Mutations in a minibinder designed against phosphoglycolate phosphatase

Target, phosphoglycolate phosphatase from Pseudomonadota: MYTTPTGLLLDFGSVITYSLFEKHRETEASLGLAPGSLTWLGPLDPESDELWRAMQRDEISERDYWAARASQLGAACGEPGWDMLALLKRLRHTEPDAAVRPQMLSLVRQVASRGIRVGILSNELELFYGEQFLKRLTIMSEISLVIDGSHSKILKPRPEAYAAAVAAMELPASSLLFVDDQLRNIVGAHQFGLQTQLFDLRDPAGACRAVLTRLGLAPITSC

Starting binder, 65 residues: MTEYDFALRMYNLLQAFESNELSEEQKKEIKKKFKELMKEYESMNFDEFSSIFKFIIDKIEEKIE

A model of the two together, with the target as the first chain:
Amino acid sequence: MYTTPTGLLLDFGSVITYSLFEKHRETEASLGLAPGSLTWLGPLDPESDELWRAMQRDEISERDYWAARASQLGAACGEPGWDMLALLKRLRHTEPDAAVRPQMLSLVRQVASRGIRVGILSNELELFYGEQFLKRLTIMSEISLVIDGSHSKILKPRPEAYAAAVAAMELPASSLLFVDDQLRNIVGAHQFGLQTQLFDLRDPAGACRAVLTRLGLAPITSC
Amino acid sequence: MTEYDFALRMYNLLQAFESNELSEEQKKEIKKKFKELMKEYESMNFDEFSSIFKFIIDKIEEKIE
């Protein structure tokens, strides 16, 4: 039994932004691959993605997962040896706001307008998106702080990652709602004492409504 | 059912216990669903679960005991 949270901690990738899993058709078109070439669906179909399940069991790192997927894409394009940076440079948006889920923009605006502090806790935001990406996002006007493990290597689900976020938010851990699409990160947050909400990529609109409900707010129609 | 799907379903039960003031009838329904899930998954080796997924199961068992 928890009190209503007074702060919100959001993962960035796949939560604020569309996931790469959702964008396979766009990725195939961008790289000149036949439709259906990309079959790894991660949380959209965990039964078909053993490597993603292995990551969730903490048997491989998130970096190992994406390195493998980048390598597979490079080979499919006839360019063996891609790392994640090579993949991301090929897929980088010219319109950064297009990467952001409209439901999350609406949610963050509503939450911030009620005086609820919103922060980002990400493992490799700068690595995945580049240094300047956040500065170009409209949603960032409503975000109070960003904890990015790209350089510190203090990563979820390690308790030190949550401790850093709690300290930066200046609220008790039990007053924070943590939202992430990866169950391993949710479990780590729960163990640390955060309130948690898994962000289900199969139903992003429903996930946003669940977050608003947890914060004691009425969902808006566009969300 | 994969280990991930099982853990996800267990997480949803844990959230139901922790996110609401529950009637005794609602607690009973959640305990029933937990037992049903454990039966469905009994052919899987629990000792092979990652420590992360095992935490969720153990936490629910604390709630129902």

The site spans two helical regions of the target and a neighboring strand. At one end, binder Tyr4 lies against target Pro46, Trp52, Arg53, Gln56 and Leu183. Further along the binder's first helix, Tyr11 meets target Leu183, Ile186, Thr196 and Leu198, while Leu14 and Glu18 reach target His190. The binder's third helix contributes Ile52, Phe53, Phe55, Ile56 and Lys59, mostly around target Leu183 to Gln191.

None of these binders has been made or assayed, and all structures and binding effects are computed. Each mutant is compared with the parent sequence, the best design up to that point. All mutations are in the binder.

Tyr4Arg + Glu18Phe makes predicted binding much weaker, and the mutant has no reliable placement on the target. In the parent sequence, Tyr4 packs against five target residues and Glu18 hydrogen-bonds to target His190. Arginine puts a positive charge near target Arg53 and phenylalanine cannot keep that hydrogen bond, so either may be responsible.

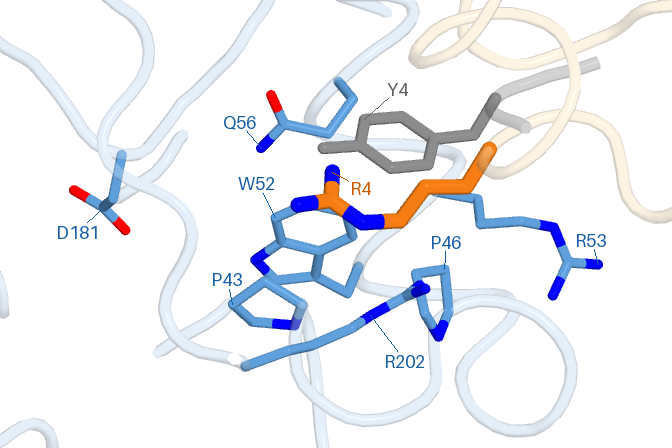
Tyr4Arg near target Trp52, Arg53 and Gln56, with the mutant laid onto the parent's pose; in the close-ups the old side chain is gray, the new one orange and target residues blue. The close-ups each come from a single predicted structure, whose polar contacts are dashed; the text follows the consensus of the predictions, so the two can differ.

With Tyr4Phe + Glu21Ile, predicted binding is weaker. Phe4 keeps target Pro46 and Trp52 and gains Pro43, but loses Arg53, Gln56 and Leu183. Binder Ile21 makes a new contact with target Met1, while binder Leu14 leaves target His190. The tyrosine hydroxyl may help seat the ring in this partly polar patch, although the effect of Ile21 cannot be separated out.

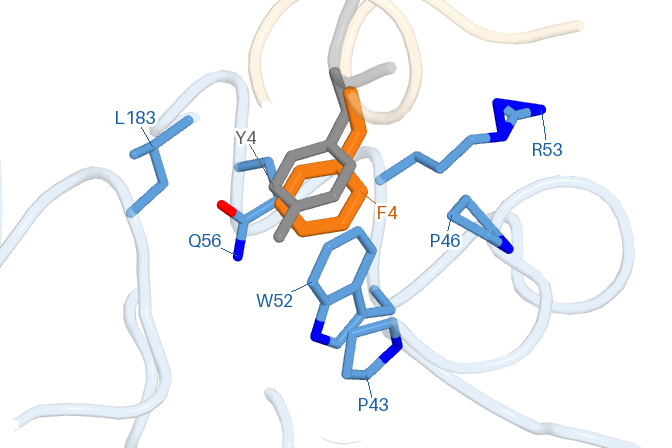
Tyr4Phe beside target Pro43, Pro46, Trp52 and Gln56.

Glu3Gln + Tyr4Asp + Tyr11Ser gives much weaker predicted binding and no dependable model of the complex. Binder Glu3 only grazes target Arg57, so the two tyrosines are likelier causes. Tyr11 normally packs against target Leu183, Ile186 and Leu198 and hydrogen-bonds to Thr196. Short polar side chains cannot cover the surfaces that these rings occupy.

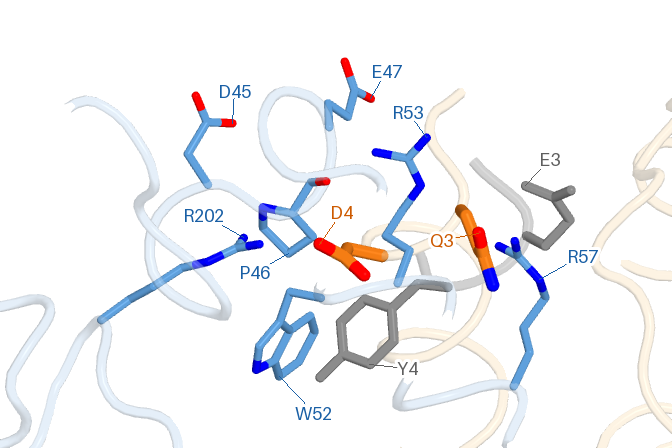
Tyr4Asp and Glu3Gln near target Glu47, Trp52, Arg53 and Arg57, with the mutant laid onto the parent's pose.

Predicted binding is also much weaker for Tyr4Ala + Glu18Asp + Ser50Thr, whose position on the target is uncertain. Alanine removes the ring beside target Trp52. Aspartate keeps the charge of Glu18 but is one carbon shorter and may not reach target His190. Binder Ser50, in a loop, has little contact to lose.

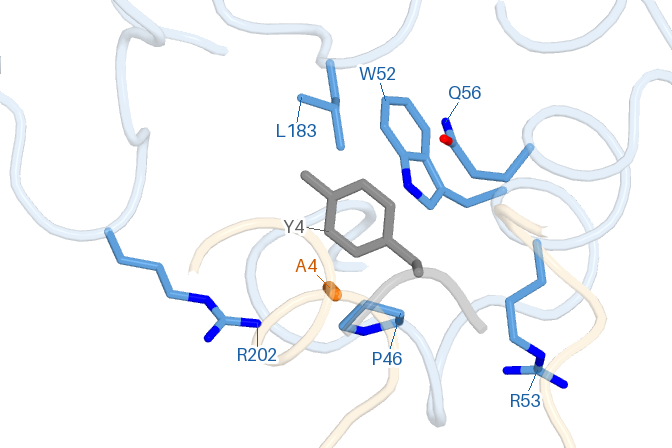
Tyr4Ala beside target Pro46, Trp52, Arg53 and Gln56.

Leu14Lys + Phe53Met + Phe55Asn leaves predicted binding much weaker, with no settled binding mode. In the parent sequence, Leu14 touches target His190, Phe53 touches target Gln56 and Leu183, and Phe55 lies across target Val187, His190 and Gln191. A new charge and the loss of two rings probably erode this nonpolar packing, in unknown shares.

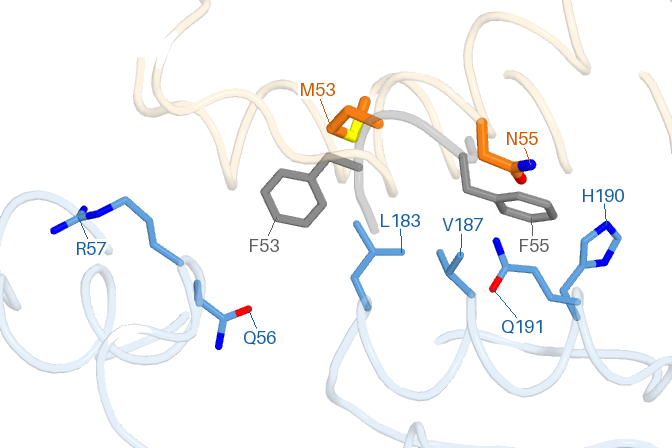
Phe55Asn and Phe53Met near target Gln56, Leu183, Val187 and His190.

For Tyr4Arg + Glu18Ala + Phe55Ile, predicted binding is much weaker. Arg4 leaves the tyrosine's site to touch target Pro43 and form a salt bridge with Asp200, close to the like charge of Arg202. Ala18 retains target Tyr2 and Ile55 retains target Val187 and Gln191, but both lose His190. Binder Thr2 also loses target Glu47. The new salt bridge apparently cannot repay these losses.

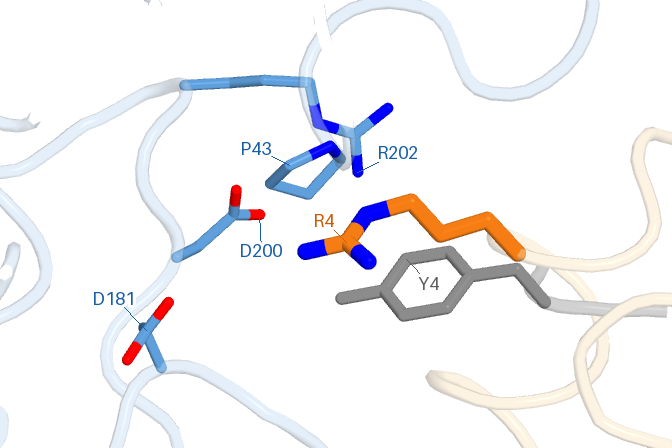
Tyr4Arg near target Pro43, Asp200 and Arg202, with the parent laid onto the mutant's pose.

Tyr11Phe + Ser50Asn + Phe55Gly yields much weaker predicted binding and cannot be placed with confidence. Phe11 keeps a ring but lacks the hydroxyl for hydrogen bonding to target Thr196. Gly55 removes the side chain covering target Val187 and His190, and glycine tends to destabilize helices. Either seems a likelier cause than the peripheral loop mutation.

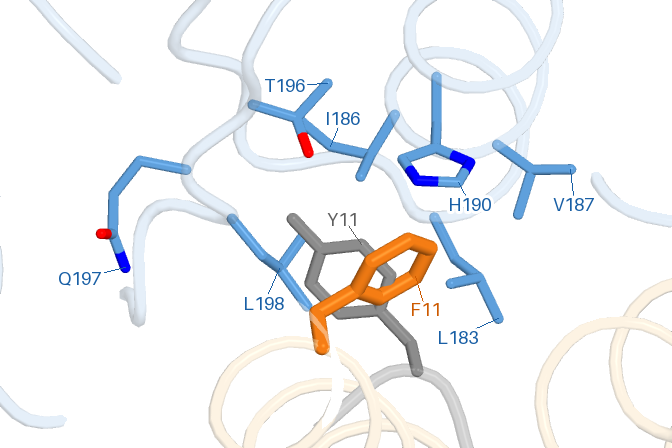
Tyr11Phe among target Leu183, Ile186, Thr196 and Leu198.

Asp5Asn + Ala7Asn + Ile52Gln leaves predicted binding essentially unchanged. Asn5 replaces a like-charge approach to target Glu47 with a hydrogen bond, and Asn7, like the alanine, only brushes target Leu183. Gln52 keeps target Arg184 and Val187 and hydrogen-bonds to the Arg184 backbone, but loses Asp58. Binder Tyr11 loses target Leu198 and its bond to the Thr196 backbone. Gains and losses may cancel, and the mutations are not kept.

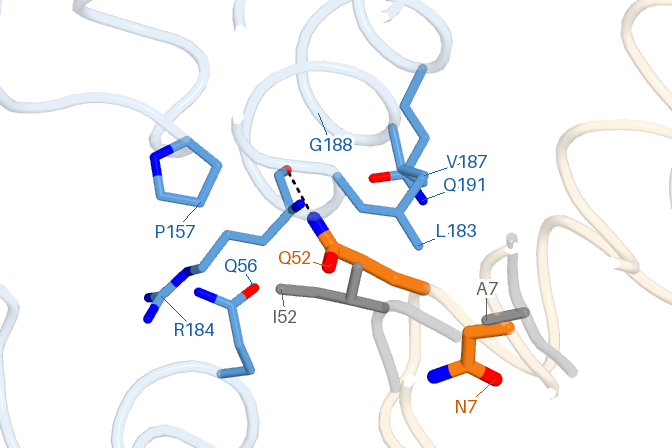
Ile52Gln and Ala7Asn near target Leu183, Arg184 and Val187.

Much weaker predicted binding follows from Leu14Arg + Ser19Thr, and no reliable complex emerges. Ser19 has no consistent target contact in the parent sequence, which points to the loss of Leu14 against target His190. Together with the earlier lysine mutant, this suggests that a long, positive side chain fits poorly here.

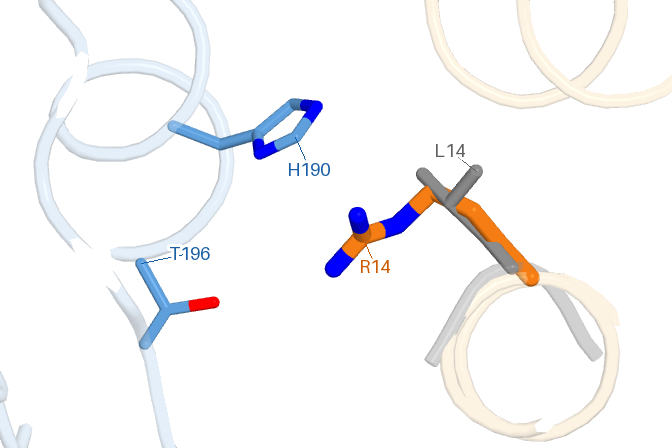
Leu14Arg beside target His190 and Thr196.

With Gln15Asn + Glu21Asn + Ile52Met, predicted binding stays about the same. Position 15 exchanges hydrogen bonds to target Thr196 for bonds to Gln197 and Arg214. Met52 packs against target Leu183 and Arg184, giving up Asp58 and Val187, and binder residue 21 stays clear of the target. Positions 15 and 52 seem able to change partners, but the parent sequence is retained.

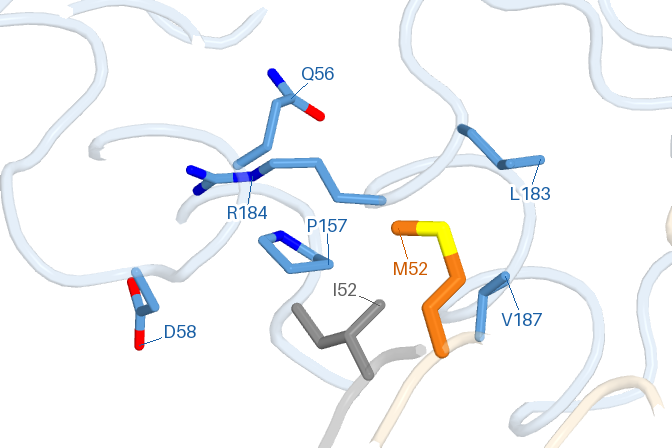
Ile52Met near target Asp58, Leu183, Arg184 and Val187.

Tyr4Leu + Tyr11Glu + Ile56Val makes predicted binding much weaker, with no trustworthy placement. Leu4 is nonpolar but lacks the flat ring that lay against target Trp52. Glu11 brings a charge to target Leu183, Ile186 and Leu198, where burial would probably be costly, and Val56 shortens a side chain that touches target Val187.

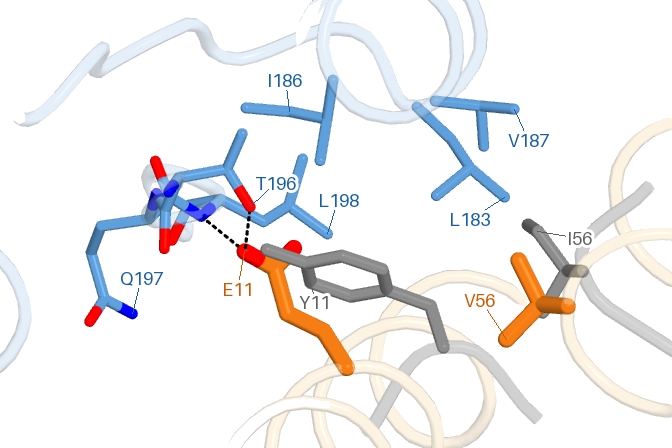
Tyr11Glu and Ile56Val near target Leu183, Ile186, Val187 and Leu198.

Predicted binding of Tyr4Thr + Tyr11Phe + Glu21Leu is likewise much weaker, and its binding mode is unresolved. Threonine offers a hydroxyl without a ring beside target Trp52, and phenylalanine a ring without a hydroxyl beside target Thr196. Binder Glu21 has no stable contact to lose. Both tyrosines may need both features, though neither is mutated alone.

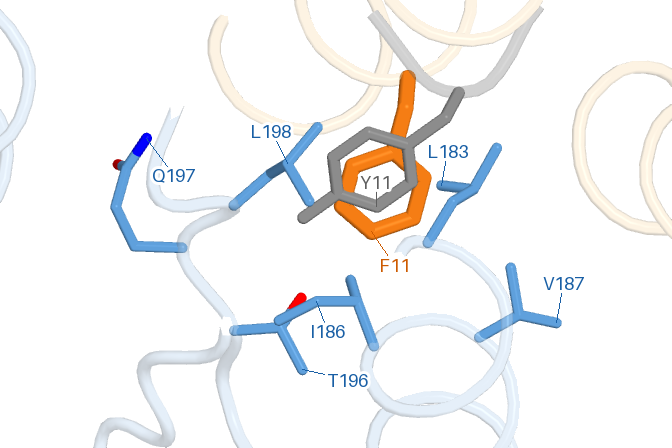
Tyr11Phe beside target Ile186, Thr196, Gln197 and Leu198.

Leu8Val + Phe55Tyr makes predicted binding much stronger. Tyr55 preserves the ring's packing against target Val187, His190 and Gln191 and adds a hydrogen bond to His190. Val8 packs against target Leu198, which the larger leucine only grazed, suggesting a small shift of the helix. Binder Gln15 now bonds to target Gln197, and binder Thr2 takes over target Pro46 from Tyr4. Either mutation may contribute, and both enter the parent sequence.

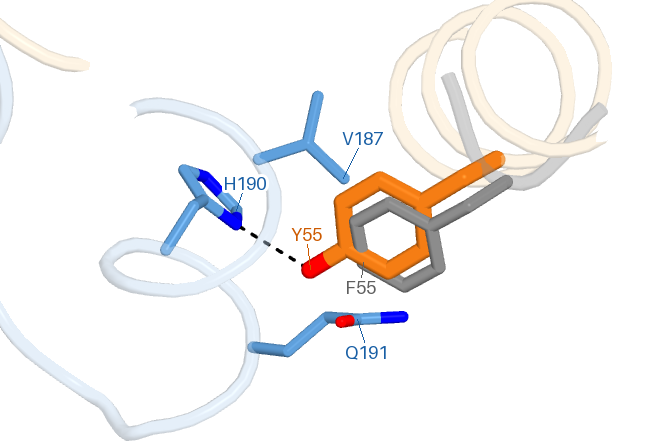
Phe55Tyr against target Val187, His190 and Gln191.

Against this parent, Glu18Leu + Lys59Leu gives much weaker predicted binding. Leu18 loses the hydrogen bond and packing with target His190, instead touching target Tyr2 and forming a backbone-to-backbone bond with it. Leu59 still contacts His190, as the lysine did, but binder Leu14 and Tyr55 no longer pack there. Glu18 may therefore help hold several binder side chains around the histidine, although Leu59 could share the blame.

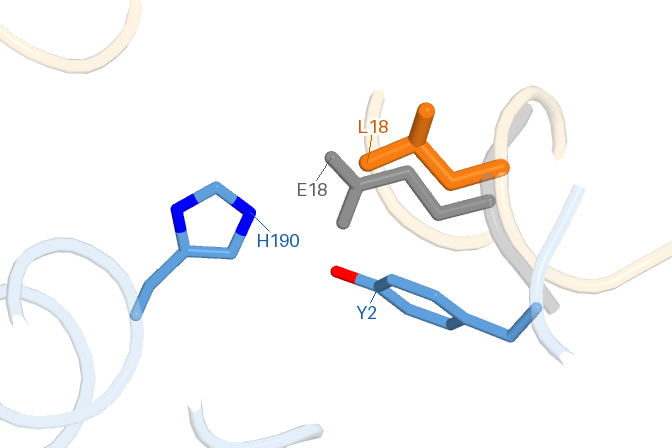
Glu18Leu near target Tyr2 and His190.

With Leu13Val + Gln15Asn + Ile52Arg, predicted binding is stronger. Arg52 gives up target Leu183 but keeps Arg184 and Val187, and adds a salt bridge to Asp58 and a hydrogen bond to the Gln56 backbone. These apparently outweigh its closeness to the positive Arg184. Asn15 keeps the bond to target Gln197 and adds one to Arg214, binder Tyr4 regains target Pro46, and binder residue 13 makes no lasting contact. Asn15 also appeared in a neutral mutant, so Arg52 is a plausible but unproven source of the gain. All three mutations are kept.

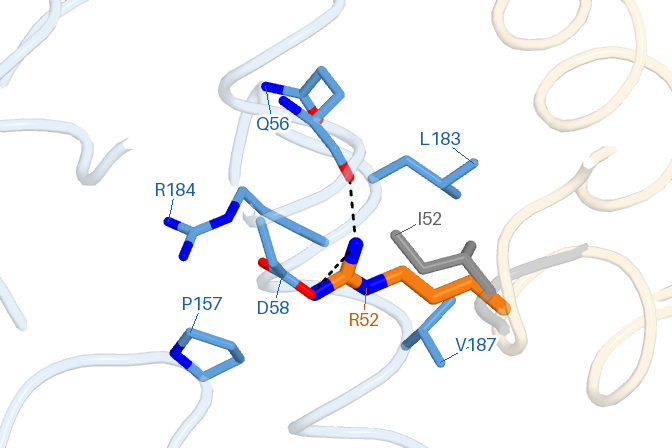
Ile52Arg near target Gln56, Asp58, Arg184 and Val187.

The best design is thus Leu8Val + Leu13Val + Gln15Asn + Ile52Arg + Phe55Tyr. Its predicted binding is much stronger than that of the starting binder, and its interface is modelled with confidence. In it, binder Asp5 also forms a salt bridge with target Arg202.

Final binder: MTEYDFAVRMYNVLNAFESNELSEEQKKEIKKKFKELMKEYESMNFDEFSSRFKYIIDKIEEKIE

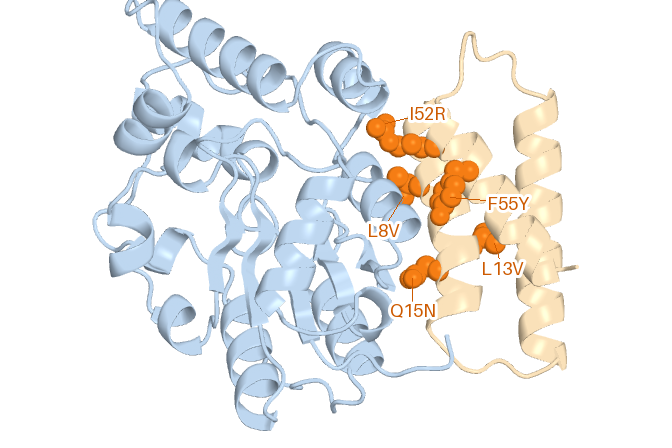
The final complex, with the target pale blue, the binder pale orange and side chains that differ from the start as orange spheres.

The predictions favor a binder with two tyrosines on its first helix: Tyr4 against target Pro46, Trp52, Gln56 and Leu183, and Tyr11 across target Leu183, Ile186 and Leu198 with a hydrogen bond to Thr196. Around target His190, they favor a nonpolar residue at binder position 14, glutamate at 18 and an aromatic ring at 55, preferably a hydrogen-bonding tyrosine. The best model also places a compact valine at 8 against target Leu198, asparagine at 15 toward target Gln197 and Arg214, and isoleucine at 56 on target Val187. Position 52 accepts varied side chains, with arginine able to reach target Asp58.

Although every comparison involves several mutations at once, the predictions argue against replacing Tyr4 or Tyr11, even with phenylalanine, and against a positive charge at 14, a shorter or nonpolar residue at 18, or loss of the ring at 55. They favor adding polar contacts while keeping the existing aromatic packing.